Researcher: The target is a phage gp6-like head-tail connector protein from an unclassified Dyadobacter.

Target sequence: MGDNDLVEDLIKSAADYIEERCNLSLGISTYEWEADCLPGVIPDTFYVQEVLSISGLNSSGSTLVENTNYRLVRTGKRGRMIKWAEGYRSTYSGFTVTFTAGFKEDEIPPRLLMAMRALISEWYDNRGNLTQEKKTFVDNLLALDTIGYAG

Starting binder: SDVERLVAGLMRLAQFPERLANSEVLAQLAANLPNIEPVEIRIESVEGDNVDVVLIIRDKRTGKIYRITIRRRVDDDGDVRIRIRSERIPN

This is the structural model for those sequences.
């Protein structure tokens, strides 16, 4: 198979399968989380890559909170804690935390890459059919990396 | 809190537009959390991969009612943006 378009389609299909099976994003998405009180912890369900900004809501609209007012601290593998400066007092009625999360292309866990390769190879060789043995192999790899989201 | 866990689960669910646009899936996510009482689940709009959803829930531990709104958008470059808002509404 020498068609780059076909290989790209297979890669997209493998990524879709894994994302659906594992309930996670293999690409970077931007999240805007709006809270009505001073945020302390970004929900611990993603591989948080970067907190882009925190803004506060007041009668004039949305205003960026200066980064001198807080520090970002890693909490475990996936989370972030927002450590507010000592003595910081907010006058905002709400906050929006904008962050990116997911796996960077070069940081995808090896077991997910192995599952992707297995799917692509099977579809390339068999034009969309997945043998039970290959399906079991892929599902076992994905079970080791599945991130629970309901508890 | 279970409200925080619900928001986290909704953020993950929002990566999958077909699941996000399914009220039974949303109800199941809430049902997995013992202190969440779903009051109302609305699929506000579905346009391709763009989905708007509203959940109104009661935190059984505190009696507080929250409106959670989720907006999924995919721009022309294929970039996914997920906005989620949780706001307390008066009892």
């Amino acid at each position: 198979m020498g068609d780059n378009d076909l290989v790209e389609d297979l890669i997209k299909s493998a990524a879709d399968y894994i994302e659906e099976r594992c309930n996670l994003s293999l690409g970077i998405s931007t999240y805007e989380w709006e809270a009505d009180c001073l945020p302390g912890v970004i929900p611990d369900t993603f591989y948080v890559q970067e907190v882009l900004s925190i803004s506060g809501l007041n009668s004039s609209g949305s205003t960026l909170v200066e980064n001198t007012n807080y520090r970002l601290v890693r909490t475990g593998k996936r989370g972030r804690m927002i450590k507010w400066a000592e003595g910081y007092r907010s006058t905002y009625s709400g906050f929006t935390v904008t962050f990116t999360a997911g796996f960077k292309e070069d940081e995808i866990p090896p077991r997910l890459l192995m599952a992707m390769r297995a799917l692509i190879s099977e579809w390339y060789d068999n034009r969309g059919n997945l043998t039970q043995e290959k399906k079991t192999f892929v599902d076992n790899l994905l079970a080791l990396d599945t991130i629970g989201y309901a508890g | 809190s279970d409200v925080e866990r619900l928001v986290a689960g909704l953020m993950r669910l929002a990566q999958f537009p077909e699941r996000l646009a399914n009220s039974e899936v949303l109800a199941q996510l809430a049902a997995n959390l013992p202190n969440i009482e779903p009051v109302e689940i609305r699929i506000e709009s579905v346009e391709g991969d763009n989905v708007d959803v509203v959940l109104i829930i009661r935190d059984k531990r505190t009696g507080k009612i929250y409106r959670i709104t989720i907006r999924r958008r995919v721009d022309d470059d294929g970039d996914v943006r997920i906005r989620i808002r949780s706001e307390r509404i008066p009892n």

Modeller: Every structure and binding outcome here comes from computation, with nothing measured.

Researcher: The first step is Phe16Asn, Arg81Pro and Arg83Gln. Binder Phe16, in a loop, rests on target Glu19 and Asn23. On the binder's fourth strand, Arg81 touches target Thr30, while Arg83 touches Glu32 and salt-bridges Glu34.

Modeller: Predicted binding is far weaker, with no reliable pose. Proline may distort a strand that pairs with the target's backbone, and glutamine cannot form a salt bridge, but their effects are inseparable here.

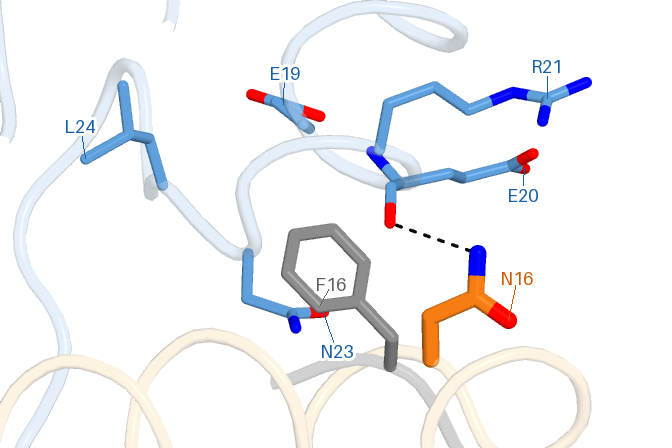
Binder Phe16Asn near target Glu19 and Asn23, with the old side chain gray, the new one orange and target residues blue. The close-ups each come from a single predicted structure, whose polar contacts are dashed; the discussion ignores those that don't recur across predictions.

Researcher: What about Arg12Met, Arg19Thr and Ile82Val? In the binder's first helix, Arg12 hydrogen-bonds to the target backbone at Cys22 and Asn23 and lies against Thr45 and Phe46. Binder Arg19 grazes target Glu20 and Asn23; Ile82 pairs with the backbone of target Thr30 and Glu32 and touches Tyr31.

Modeller: The modelled interface deteriorates, and the binder's placement becomes uncertain. Methionine cannot donate arginine's hydrogen bonds, which may contribute.

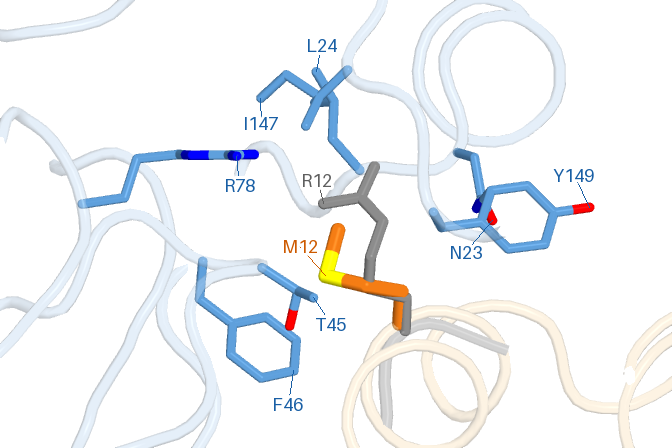
Binder Arg12Met, overlaid on the earlier pose, near target Asn23, Thr45 and Phe46.

Researcher: Suppose Arg12Met comes with Val7Met and Arg83Tyr. Binder Val7, also in the first helix, just brushes target Trp33.

Modeller: That is expected to hurt greatly, and no dependable pose emerges. Losing both arginines' positive charges plausibly matters against this acidic surface.

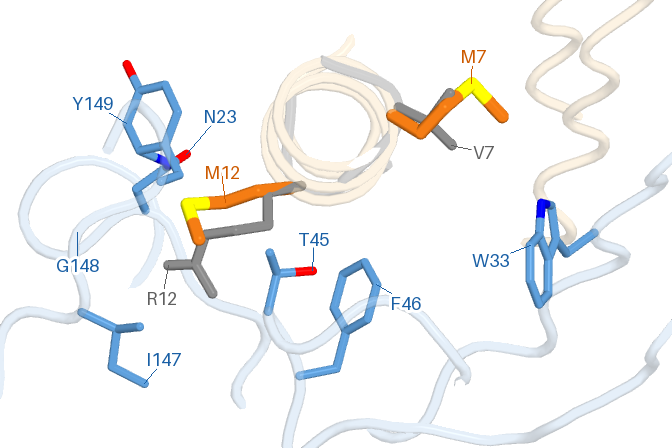
Binder Arg12Met and Val7Met, overlaid on the earlier pose, near target Asn23, Trp33 and Phe46.

Researcher: And Phe16Asn, Ile82Thr and Arg83Glu, at the positions touching target Glu19, Tyr31 and Glu34 respectively?

Modeller: The design is predicted to bind far worse, without a clear placement. The new glutamate would face target Glu32 and Glu34, so repulsion is one suspect.

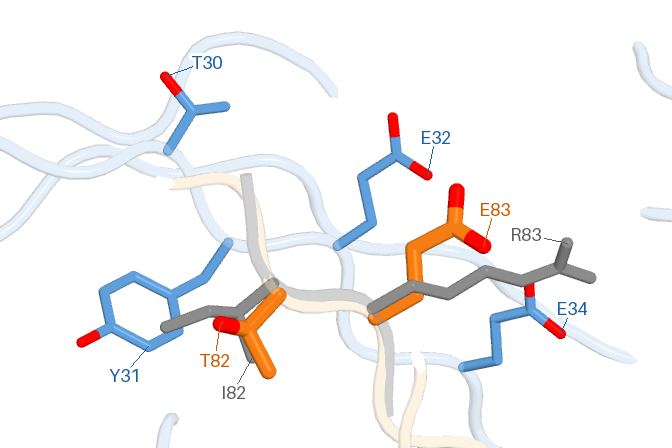
Binder Ile82Thr and Arg83Glu, overlaid on the earlier pose, near target Tyr31, Glu32 and Glu34.

Researcher: Next, Ile82Thr joins Phe16Asp and Leu29Glu. Binder Leu29, in the third helix, only skims target Ala150.

Modeller: Predicted binding is weaker, and the pose is unresolved. Aspartate may repel target Glu19, while threonine offers Tyr31 less hydrophobic surface.

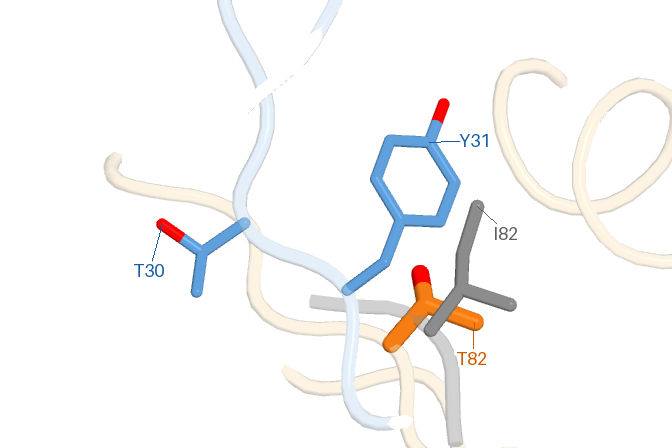
Binder Ile82Thr beside target Thr30 and Tyr31.

Researcher: How about Val7Tyr, Met11Val and Leu33Glu? Besides Val7 near target Trp33, this alters binder Met11, which nestles against target Tyr31, Trp33, Pro43 and Phe99, and loop residue Leu33, which grazes target Ala150.

Modeller: The modelled interface deteriorates sharply, leaving no trustworthy arrangement. Tyrosine may be too bulky, and branched valine may suit the helix poorly.

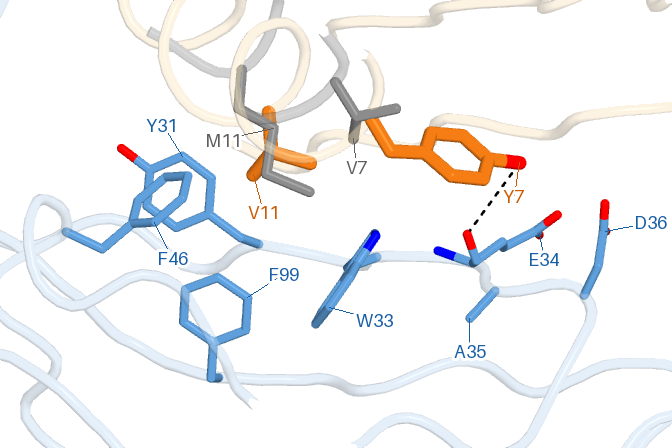
Binder Met11Val and Val7Tyr near target Tyr31, Trp33 and Phe99.

Researcher: What does Val80Leu do alone? Binder Val80 makes a backbone hydrogen bond with target Thr30.

Modeller: It is predicted to bind more weakly. Leucine touches target Ser29, but the Thr30 bond disappears, as does binder Arg12's bond to the Asn23 backbone. Valine branches at its beta carbon, which favors strands, so leucine may loosen the pairing.

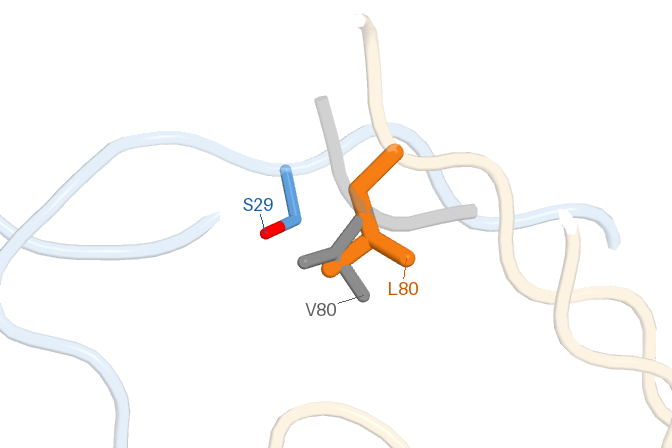
Binder Val80Leu beside target Ser29.

Researcher: And Gln15Arg? Binder Gln15, in the first helix, hydrogen-bonds to target Tyr31 and the backbone of Ser25.

Modeller: Predicted binding is stronger, so this becomes the running best. Arginine bonds to the backbone of target Leu24 and lies along Leu24, Ser25 and Tyr31. Binder Val7 now settles against target Trp33, though Met11 leaves Pro43. Arginine's reach and charge probably suit this loop on an acidic target.

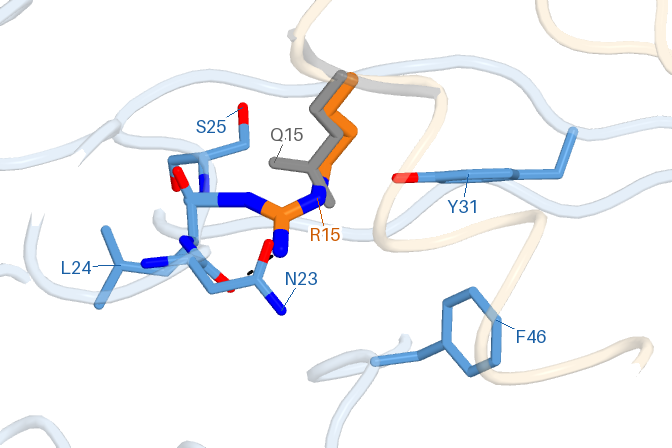
Binder Gln15Arg near target Leu24, Ser25 and Tyr31.

Researcher: On that background come Phe16Trp, Ile82Val and Ser86Lys. Binder Phe16 now touches target Glu19, Glu20 and Leu24, Ile82 still meets Tyr31, and Ser86 pairs with the Glu34 backbone.

Modeller: Together they are expected to hurt. Tryptophan retains only target Glu19, valine keeps isoleucine's contacts, and lysine loses the backbone bond. Binder Val7 and Met11 also leave target Trp33, suggesting that both helix and strand sit less snugly.

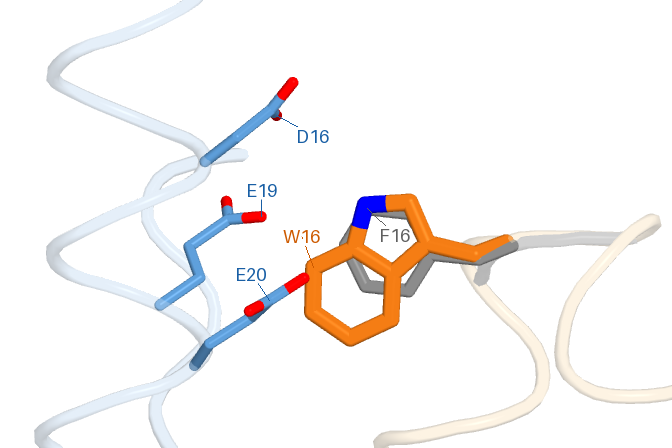
Binder Phe16Trp near target Asp16, Glu19 and Glu20, with the old binder overlaid on the new pose.

Researcher: What if Ile82Val accompanies Arg85Asp and Glu87Gln? Further along the strand, binder Arg85 leans on target Glu34, and Glu87 brushes Asp36.

Modeller: The binder is predicted to bind much more weakly and has no convincing pose. Placing aspartate opposite target Glu34 is a plausible cause, though it isn't isolated.

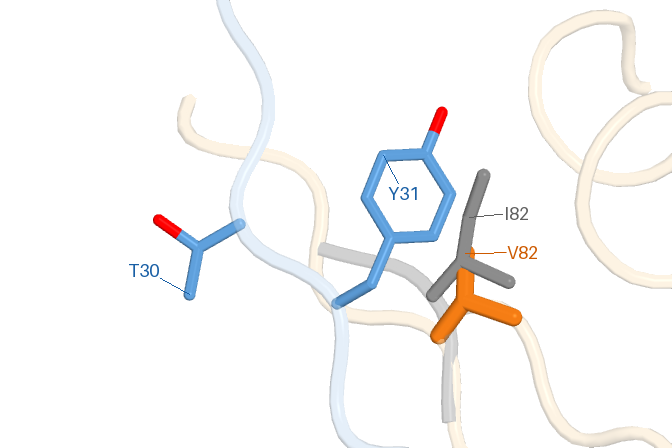
Binder Ile82Val beside target Thr30 and Tyr31.

Researcher: Take Met11Tyr by itself. In the running best, binder Met11 sits among target Tyr31, Trp33 and Phe46.

Modeller: Predicted binding is far weaker, and the docking is uncertain. A large, rigid ring probably cannot fit among those aromatics.

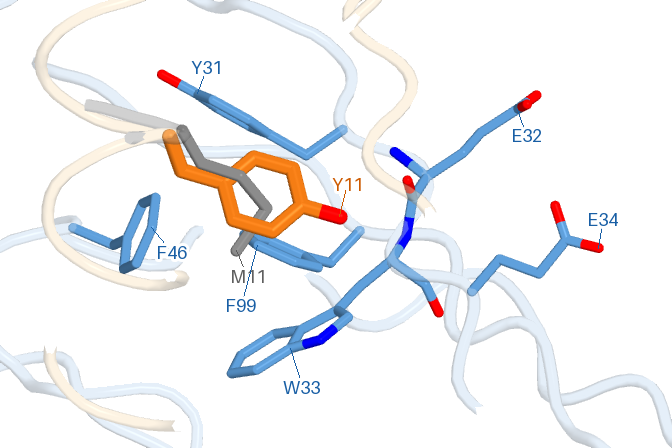
Binder Met11Tyr, overlaid on the earlier pose, near target Tyr31, Trp33 and Phe46.

Researcher: And Val7Leu, where the binder's valine rests on target Trp33?

Modeller: The modelled interface deteriorates greatly. The pose shifts, and leucine finds no lasting contact. Binder Met11 loses target Trp33 and Arg12 loses Phe46, although Arg12 picks up Glu19. Like the methionine and tyrosine variants, this suggests little room beyond valine.

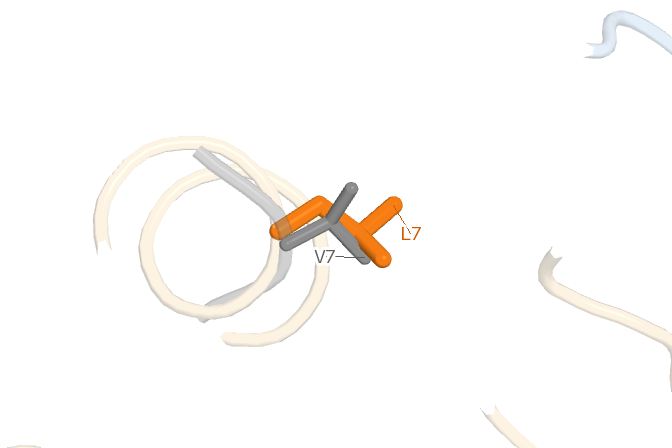
Binder Val7Leu, with the old binder overlaid on the new pose and no target residue near enough to draw.

Researcher: Now Met11Ser, Arg12Lys and Ser86Thr. Binder Met11 meets those target aromatics, Arg12 bonds to the Asn23 backbone and touches Thr45 and Phe46, and Ser86 pairs with Glu34.

Modeller: This combination is predicted to bind better, and all its edits enter the running best. Serine keeps the aromatic contacts and adds a hydrogen bond to target Trp33. Lysine bonds to target Thr45 and stays on Phe46, while threonine preserves the Glu34 pairing. Binder Ile84 loses touch with Trp33. Serine's small size and hydroxyl may offer what valine and tyrosine could not, but no edit can claim the credit alone.

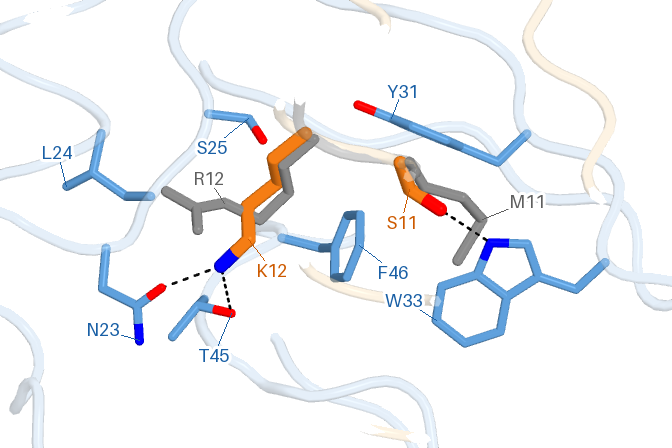
Binder Arg12Lys and Met11Ser near target Trp33, Thr45 and Phe46, with the old binder overlaid on the new pose.

Researcher: What about Ala8Met, Phe16His and Arg85Lys? Binder Ala8, in the first helix, touches target Trp33 and Phe46, Phe16 touches Glu19, and Arg85 salt-bridges Glu34.

Modeller: The modelled interface improves, making this the running best. Methionine additionally reaches target Pro43, histidine hydrogen-bonds to Asp16 and Glu19, and lysine maintains the salt bridge. Binder Arg15 gains a bond to the target's Gly27 backbone, and Arg83 a salt bridge to Glu32. Fuller hydrophobic packing and a polar ring facing the acids could both contribute.

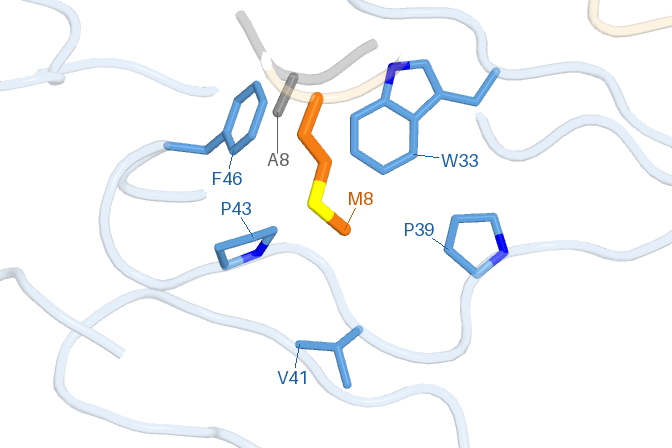
Binder Ala8Met near target Trp33, Pro43 and Phe46.

Researcher: And Val39Leu, Val80Ile and Ile84Val? Binder Val39, on the first strand, has no persistent target contact. Val80 touches target Ser29 and pairs with Thr30; Ile84 pairs with Glu32 and Glu34.

Modeller: Predicted binding is essentially unchanged, so these edits are not kept. Leu39 stays clear of the target, the backbone bonds hold, and Val84 touches target Trp33. Binder Arg83 switches its salt bridge from target Glu32 to Glu34. Both replacements on the pairing strand remain beta-branched, which may explain the tolerance.

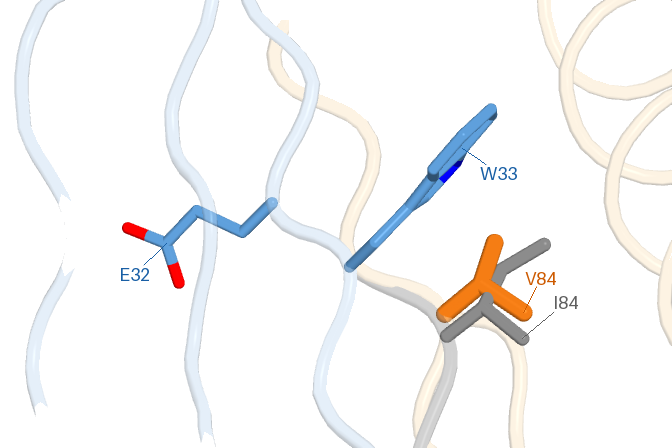
Binder Ile84Val beside target Glu32 and Trp33.

Researcher: Which design is best overall?

Modeller: The one carrying Ala8Met, Met11Ser, Arg12Lys, Gln15Arg, Phe16His, Arg85Lys and Ser86Thr. It is predicted to bind far more tightly than the start, with a confidently modelled interface.

Final binder: SDVERLVMGLSKLARHPERLANSEVLAQLAANLPNIEPVEIRIESVEGDNVDVVLIIRDKRTGKIYRITIRRRVDDDGDVRIRIKTERIPN

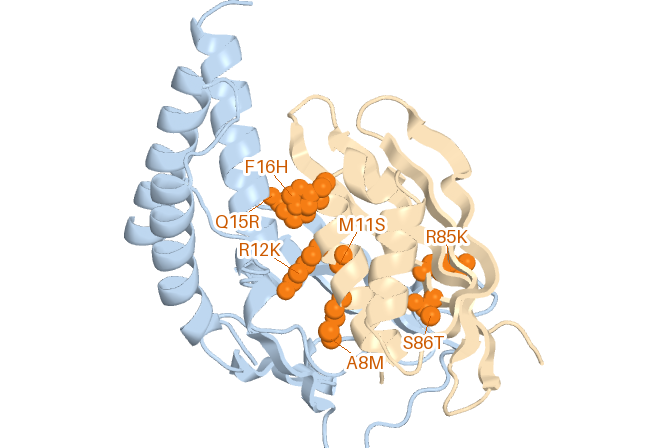
The whole final complex, with the target pale blue, the binder pale orange and side chains that differ from the start as orange spheres.

Researcher: So what does this target want from a binder?

Modeller: The predictions favor a strand and a helix working together. Binder residues 80 to 86 pair with the backbone of target Thr30, Glu32 and Glu34. They favor beta-branched residues at 80 and 84, isoleucine at 82 against target Tyr31, and positive charges at 81, 83 and 85 facing the glutamates.

On the binder's helix, they favor compact valine at 7, flexible methionine at 8 and small, polar serine at 11 against the target patch of Tyr31, Trp33, Pro43 and Phe46. Positive hydrogen-bond donors suit binder positions 12 and 15, reaching target Asn23 and Thr45, and Glu19 and Gly27, respectively. Histidine at binder position 16 complements target Asp16 and Glu19.

They disfavor extra bulk at binder positions 7 and 11, and leucine at 80, each seen in isolation. Less certainly, because the edits came in groups, they disfavor proline in the strand, methionine at 12, and acidic residues at 16, 83 or 85.